User: The surface this binder covers is a largely hydrophobic patch of helices and loops, edged with acidic side chains, on a carrier domain-containing protein from Pseudomonas.

Target sequence: MGGAVCDVERQIIEVLSVFFSGHYKIELDYRLVEDLHVDSLEVVEIVMVLNERLCIELTGEMVAKWETVRDICYWVVFCKEEG

Starting minibinder: NMFRRVLSFIKERGPEWKEFFERAVKNGEREVERRIRRAEREPESEEKRRRLEVLRQKREVYRELKARQ

Co-folded model of the target and the binder:
Amino acid sequence: MGGAVCDVERQIIEVLSVFFSGHYKIELDYRLVEDLHVDSLEVVEIVMVLNERLCIELTGEMVAKWETVRDICYWVVFCKEEG
Amino acid sequence: NMFRRVLSFIKERGPEWKEFFERAVKNGEREVERRIRRAEREPESEEKRRRLEVLRQKREVYRELKARQ
């Protein structure tokens, strides 16, 4: 359980690093809009990549609650535990 | 190509994602316009020119997405 959560966090940070190549150290408390400057198309693209890589199905209601990288991790773990 | 993948993703998932995407496109267009206005006030430079080019292309993408909804 704990090791699986750390692995998920690592994978999420790897995915985000591809989109934000100027940020070598993406931290969990980083805000998507204010710190990473995520736009709407990037959010959808990130969701598509995460769904495929982690074999989950994130919903629009979940994604609408994302503010920080930690929020992404929370909802991804939630999806993995529900499925 | 990514543009088409995003549209297919939204279409396949129904009204929940459609509502999210509609709001996101509207907010995205507004944000891009704000960034363009801010960048236009900066001193002329190659970095400014490149940033404006990217932002103006994004604005066109958002306008096209909005028109197709």

How should I read each round of mutations?

Model: Both the structures and the binding outcomes are computed, not measured. Each round mutates the current lead, initially this 69-residue, three-helix design, and is compared with it. Residues belong to the binder unless I assign them to the target.

User: Do Ile10→Phe, Arg13→Phe, Gly28→Gln and Arg35→Gln together make it a weaker binder?

Model: Yes, far weaker in the prediction, which finds no reliable binding arrangement. Phe13 cannot keep Arg13's salt bridge to target Glu57, while the other three positions start with only glancing contacts. The lost charge may matter, but this round doesn't isolate it.

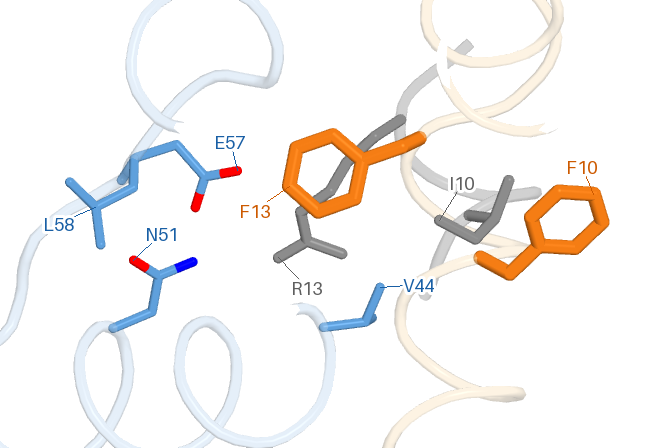
Arg13→Phe and Ile10→Phe overlaid on the earlier pose, with old side chains gray, new ones orange, and target Val44, Asn51, Glu57 and Leu58 blue. Each close-up shows one of several predicted models, with close polar atoms joined by dashes; the discussion ignores those that don't recur across predictions.

User: With Val25→Ile, is binding tightened or loosened?

Model: Loosened, by the look of the prediction. Val25, on helix 2, only grazes target Ser40, yet one extra carbon leaves the binder's placement uncertain. The contacts don't explain why.

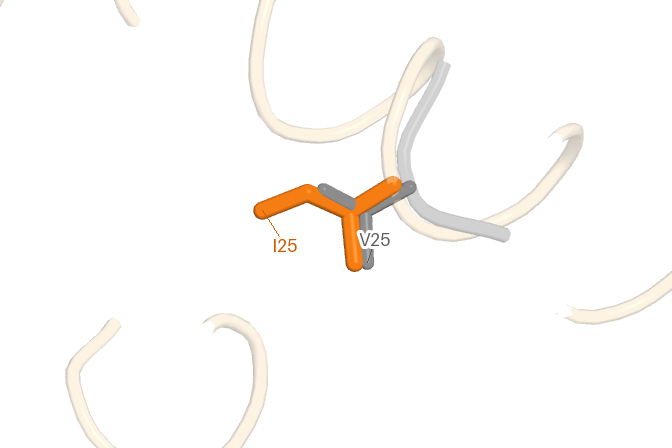
Val25→Ile, with no target residue close enough to draw.

User: Gain, loss or no change from Arg13→Lys with Gly28→Asp?

Model: A predicted gain, and this becomes the current lead. Lys13 keeps the salt bridge to target Glu57. Where glycine hardly reaches target Ser40, Asp28 hydrogen-bonds to both its side chain and its backbone. Those bonds plausibly anchor helix 2, though neither mutation is tested alone.

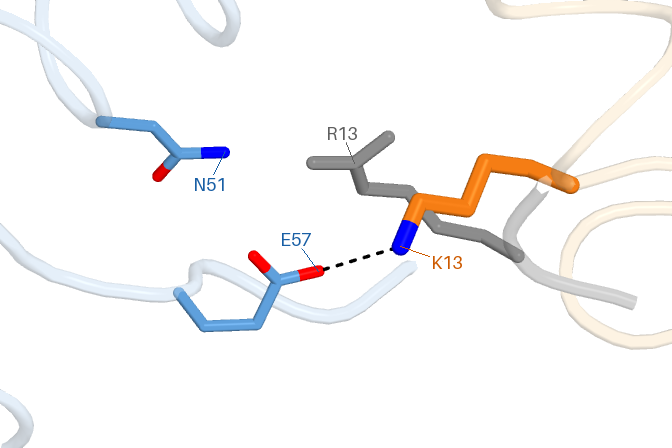
Arg13→Lys beside target Asn51 and Glu57.

User: If the binder carried Lys58→His, would binding get stronger?

Model: No, it is expected to weaken instead. Lys58, on helix 3, forms salt bridges with target Asp39 and Glu42. Histidine still meets target Leu41 and hydrogen-bonds to target Asp39, but it is shorter and mostly neutral, and losing both bridges may be the cost.

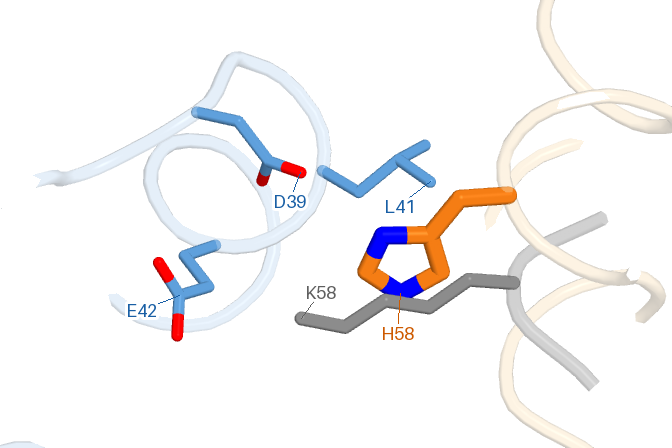
Lys58→His beside target Asp39, Leu41 and Glu42.

User: Assume Lys13→Asn were introduced. Is binding predicted to drop?

Model: Yes, predicted to drop sharply. The salt bridge from helix 1 to target Glu57 disappears, and Asn13 finds no lasting contact. Asp28 also ends up near the like charge of target Asp39. Position 13 seems to need a long, positive side chain.

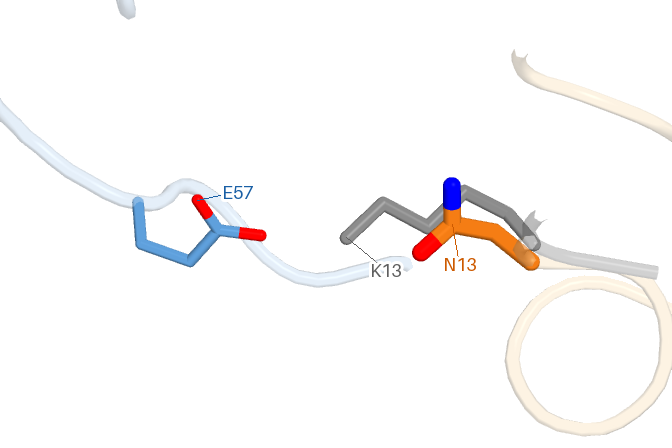
Lys13→Asn beside target Glu57.

User: Does Phe21→Val make this a weaker binder?

Model: Yes, weaker as modelled. Phe21, on helix 2, brushes target Val44, whereas valine keeps no consistent contact. The ring may fill space at the interface or support the binder's own fold.

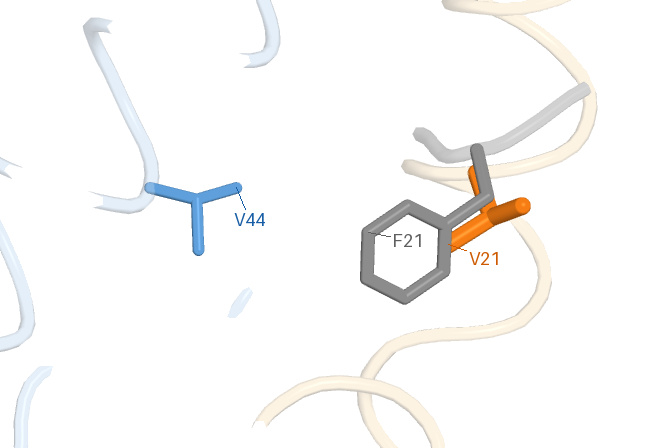
Phe21→Val beside target Val44.

User: With Arg5→Phe, Trp17→Ile, Phe20→Ser and Val61→Phe, is binding tightened or loosened?

Model: Greatly loosened, the prediction suggests, with no dependable docking. In the current lead, Arg5 pairs with target Glu52 and Val61 meets target Leu41. Trp17 and Phe20 cover much of the hydrophobic patch, including target Val43, Val44, Val47 and Val63. Removing both aromatic side chains is a likely cause, though the blame can't be divided.

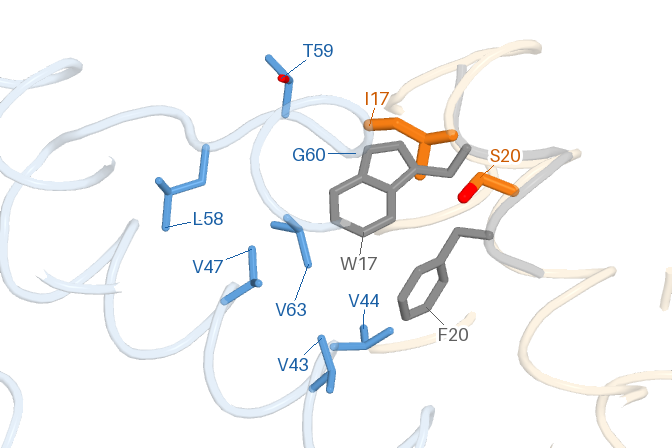
Trp17→Ile and Phe20→Ser near target Val43, Val44, Val47 and Val63.

User: Gain, loss or no change from Phe3→Tyr, Arg5→His, Val6→Met and Val61→Met?

Model: A large predicted loss, leaving the complex poorly defined. Val6 sits against target Val44 and Glu45, where methionine may be too long, and histidine is a poor substitute in Arg5's salt bridge. The other two mutations could also contribute.

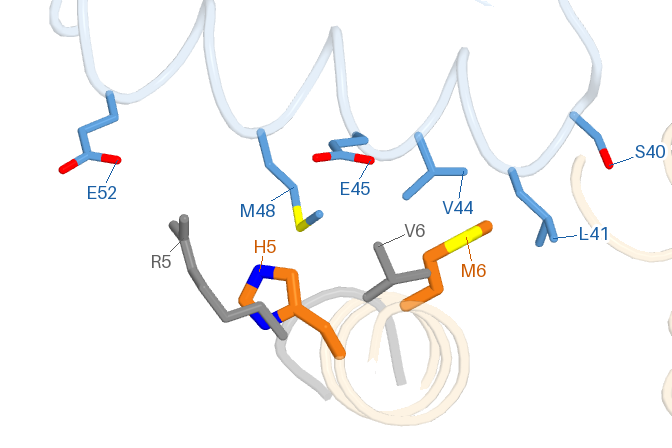
Val6→Met and Arg5→His near target Val44, Glu45, Met48 and Glu52.

User: Would binding get stronger with Phe9→Leu, Phe20→Tyr, Asp28→Gly and Lys58→Glu?

Model: No, it is predicted to weaken greatly, and the binder can't be placed with confidence. Two hydrophobic contacts with target Val44 are altered, the side chain bonding to target Ser40 is removed, and a negative charge replaces the partner of target Asp39 and Glu42. Any of these could hurt.

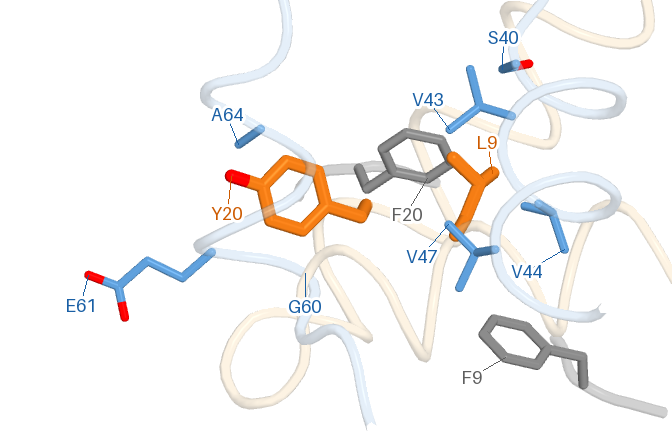
Phe20→Tyr and Phe9→Leu overlaid on the earlier pose, near target Ser40, Val43, Val44 and Val47.

User: Suppose Phe3→His and Lys58→Ser go in. Is binding predicted to drop?

Model: Yes, predicted to drop. Position 3 gives up only a faint contact with target Glu45. Ser58 loses both salt bridges, and Tyr62 loses its hydrogen bond to target Ser40. The resemblance to Lys58→His makes position 58 the likelier cause.

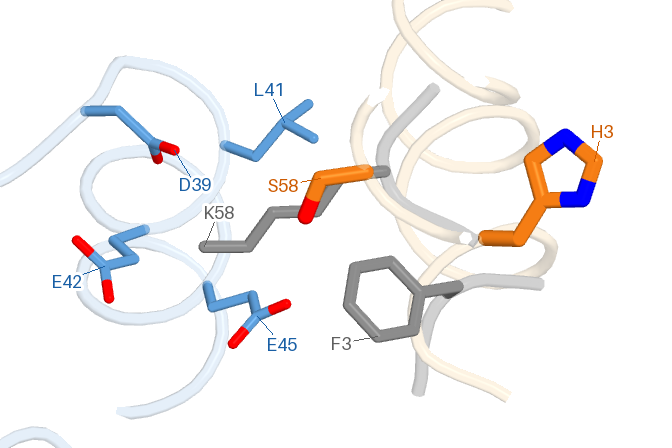
Lys58→Ser and Phe3→His near target Asp39, Leu41, Glu42 and Glu45.

User: Does Val6→Thr weaken the binder?

Model: Yes, predicted binding is weaker. Valine rests against target Val44 and Glu45, while threonine only skims them and their neighbors. The two are similar in size, so the polar hydroxyl probably suits this greasy spot poorly.

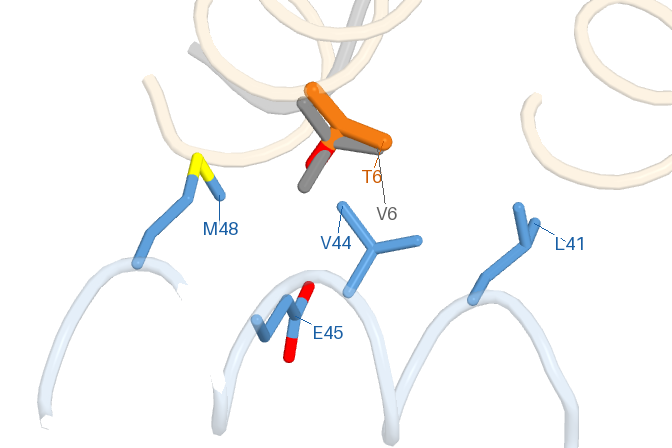
Val6→Thr among target Leu41, Val44, Glu45 and Met48.

User: With Phe20→Trp, is binding tightened or loosened?

Model: Tightened, going by the prediction, so Trp20 joins the current lead. It keeps target Val43 and Val44 and extends to target Val63 and Ala64, so the larger ring system seems to span the patch better. Val6 and Phe21 also gain contact with target Leu41. Lys58 loses its salt bridges, which suggests they are dispensable in this arrangement.

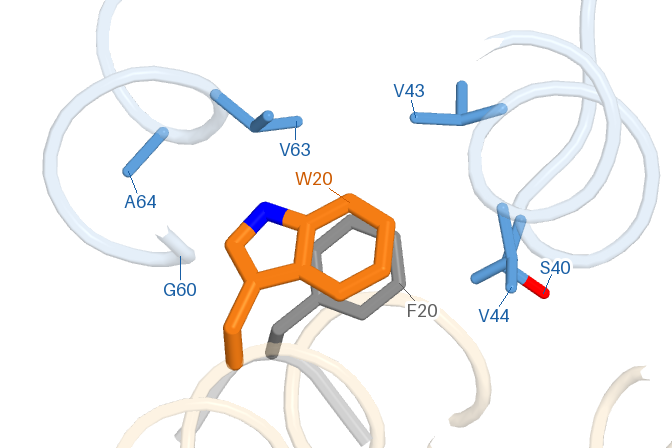
Phe20→Trp among target Val43, Val44, Val63 and Ala64.

User: Gain, loss or no change from Phe3→Lys, Ile10→Val, Glu19→Arg and Glu31→Leu?

Model: A computed gain, and all four carry forward. Lys3 and Leu31 newly graze target Leu41 and Val33 respectively, and Arg35 settles against target His37. Val10 and Arg19 make no stable contact. These small shifts explain little, though the added net positive charge may suit the acidic target.

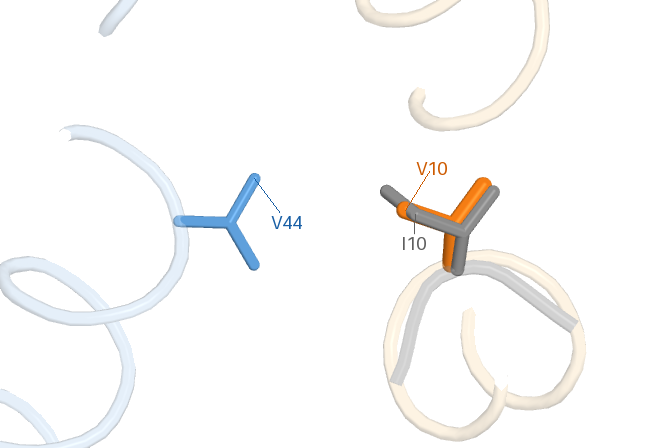
Ile10→Val beside target Val44.

User: If the binder carried Val6→Tyr, Glu16→Ile, Val25→Tyr and Asp28→Gln, would binding get stronger?

Model: No, it is expected to be far weaker, with no credible bound position. Isoleucine can't reproduce Glu16's hydrogen bond to the backbone of target Glu61, glutamine may disturb Asp28's bonds to target Ser40, and the tyrosines may crowd their sites. These effects can't be separated.

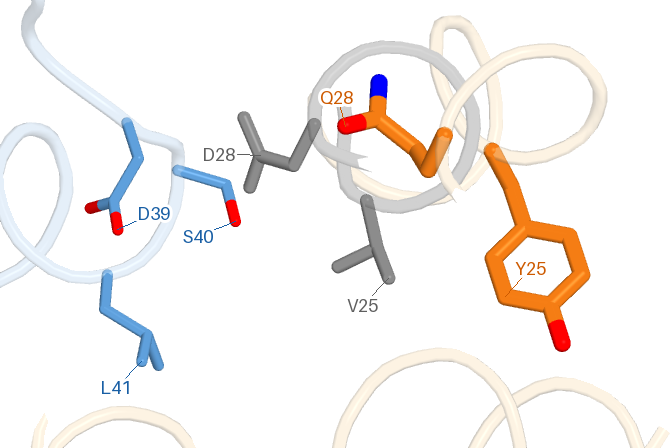
Asp28→Gln and Val25→Tyr overlaid on the earlier pose, near target Asp39, Ser40 and Leu41.

User: Assume Lys3→Phe, Arg5→His, Phe9→Leu and Glu16→Lys. Is binding predicted to drop?

Model: Yes, predicted to drop steeply, and no trustworthy complex emerges. In the current lead, Arg5 pairs with target Glu45, Phe9 covers target Val44 and Met48, and Glu16 bonds to the target backbone. Lys16 might look attractive beside target Glu61, but it doesn't rescue this combination.

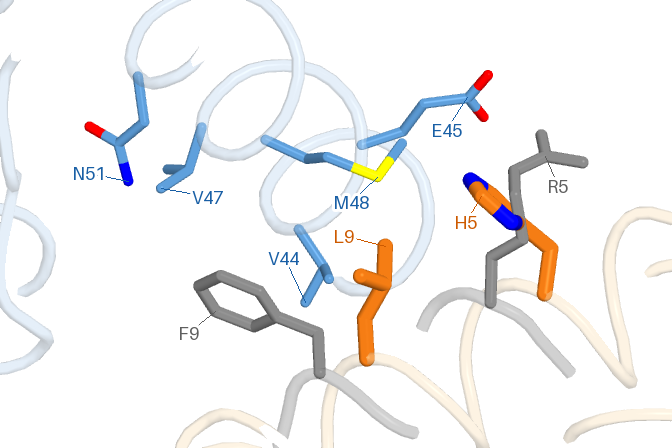
Phe9→Leu and Arg5→His near target Val44, Glu45, Val47 and Met48.

User: Do Met2→Phe, Phe21→Tyr, Val25→Met and Tyr62→Pro make a weaker binder?

Model: Yes, much weaker by prediction. Positions 2 and 25 keep their contacts, but Tyr21 lets go of target Ser40, and Pro62 loses the hydrogen bond to target Asp39. Proline may also distort helix 3, making it a reasonable but unproven suspect.

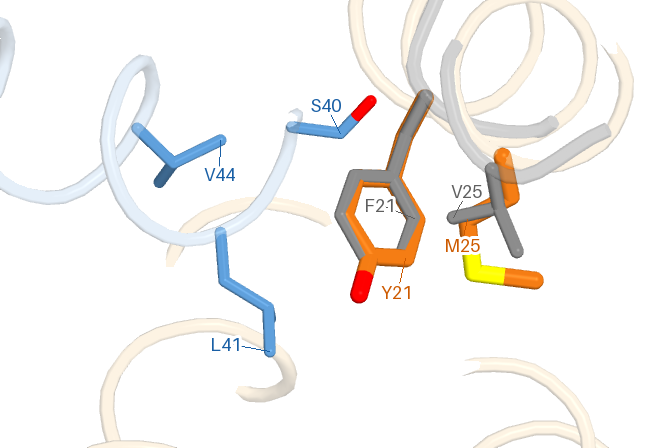
Phe21→Tyr and Val25→Met near target Ser40, Leu41 and Val44.

User: With Arg4→Glu and Glu12→Arg, is binding tightened or loosened?

Model: Seemingly neither, as computed, so the current lead stays. Neither helix 1 position engages the target steadily before or after, and the net charge is unchanged.

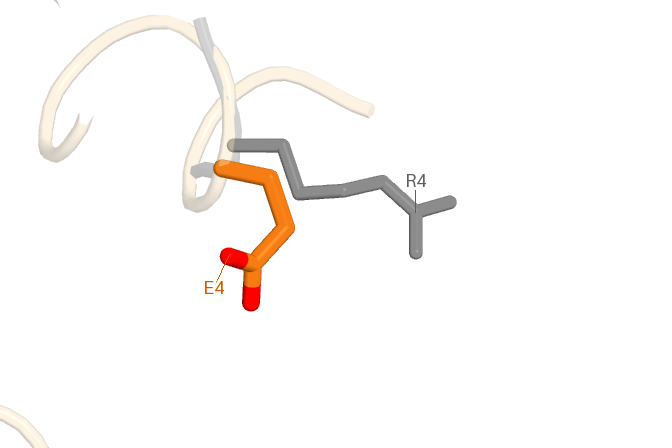
Arg4→Glu, with no target residue close enough to draw.

User: Gain, loss or no change from Val6→Leu?

Model: A large predicted loss. Leucine keeps target Leu41 and Val44 and adds target Glu45 and Met48. However, Met2 loses target Leu41, and Arg5 loses its salt bridge to target Glu45. The extra bulk may shift helix 1, so touching more residues needn't mean fitting better.

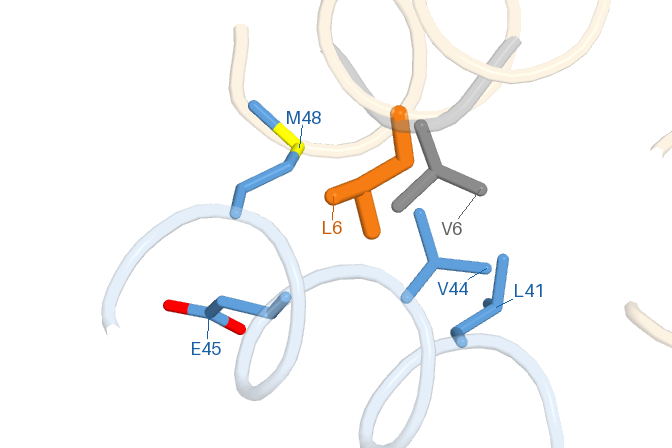
Val6→Leu among target Leu41, Val44, Glu45 and Met48.

User: Would Leu31→Ile with Leu65→Tyr strengthen binding?

Model: No, modelled binding weakens greatly. Position 31 loses its light touch on target Val33, and position 65, on helix 3, comes off target Leu41. Val61 and Tyr62 take up that leucine while Val6 leaves it, suggesting an unfavorable rearrangement that either mutation could cause.

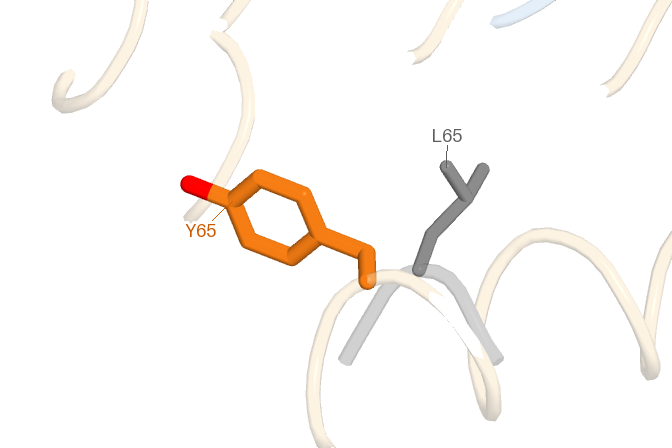
Leu65→Tyr with the old binder overlaid on the new pose and no target residue close enough to draw.

User: Which design comes out best overall?

Model: The one carrying Phe3→Lys, Ile10→Val, Arg13→Lys, Glu19→Arg, Phe20→Trp, Gly28→Asp and Glu31→Leu. It is predicted to bind far better than the start, with a confidently modelled interface.

Its sequence: NMKRRVLSFVKEKGPEWKRWFERAVKNDERLVERRIRRAEREPESEEKRRRLEVLRQKREVYRELKARQ

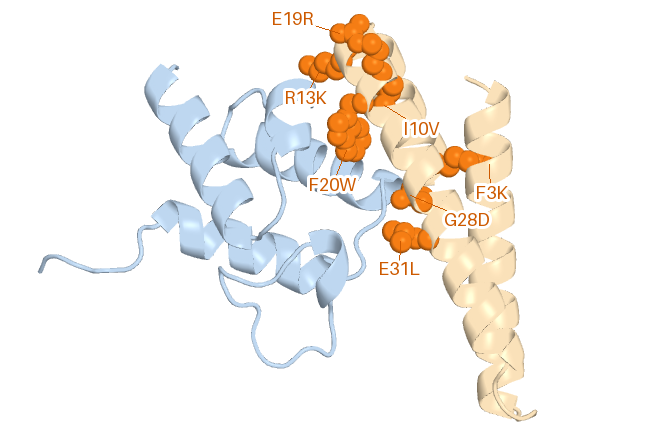
The whole final complex, with the target pale blue, the binder pale orange and side chains that differ from the start as orange spheres.

User: What does this target want from a binder?

Model: The predictions favor aromatic side chains over its hydrophobic center: Trp17 and Trp20 across target Val43, Val44, Val47, Val63 and Ala64, flanked by Phe9 and Phe21. Single mutations support tryptophan at 20 and phenylalanine at 21. Position 6 does best small and nonpolar, with valine ahead of threonine and leucine, and it joins Met2 and Leu65 around target Leu41.

At the rim, they favor a long positive side chain at 13 for target Glu57. The best design also pairs Arg5 with target Glu45, Asp28 with target Ser40, Arg35 with target His37 and Tyr62 with target Asp39, though none of these is tested alone.

They disfavor a short neutral residue at 13, bulk or polarity at 6, a smaller side chain at 21 and isoleucine at 25. Replacing Lys58 while it holds salt bridges also fares poorly, as does changing several established contacts at once.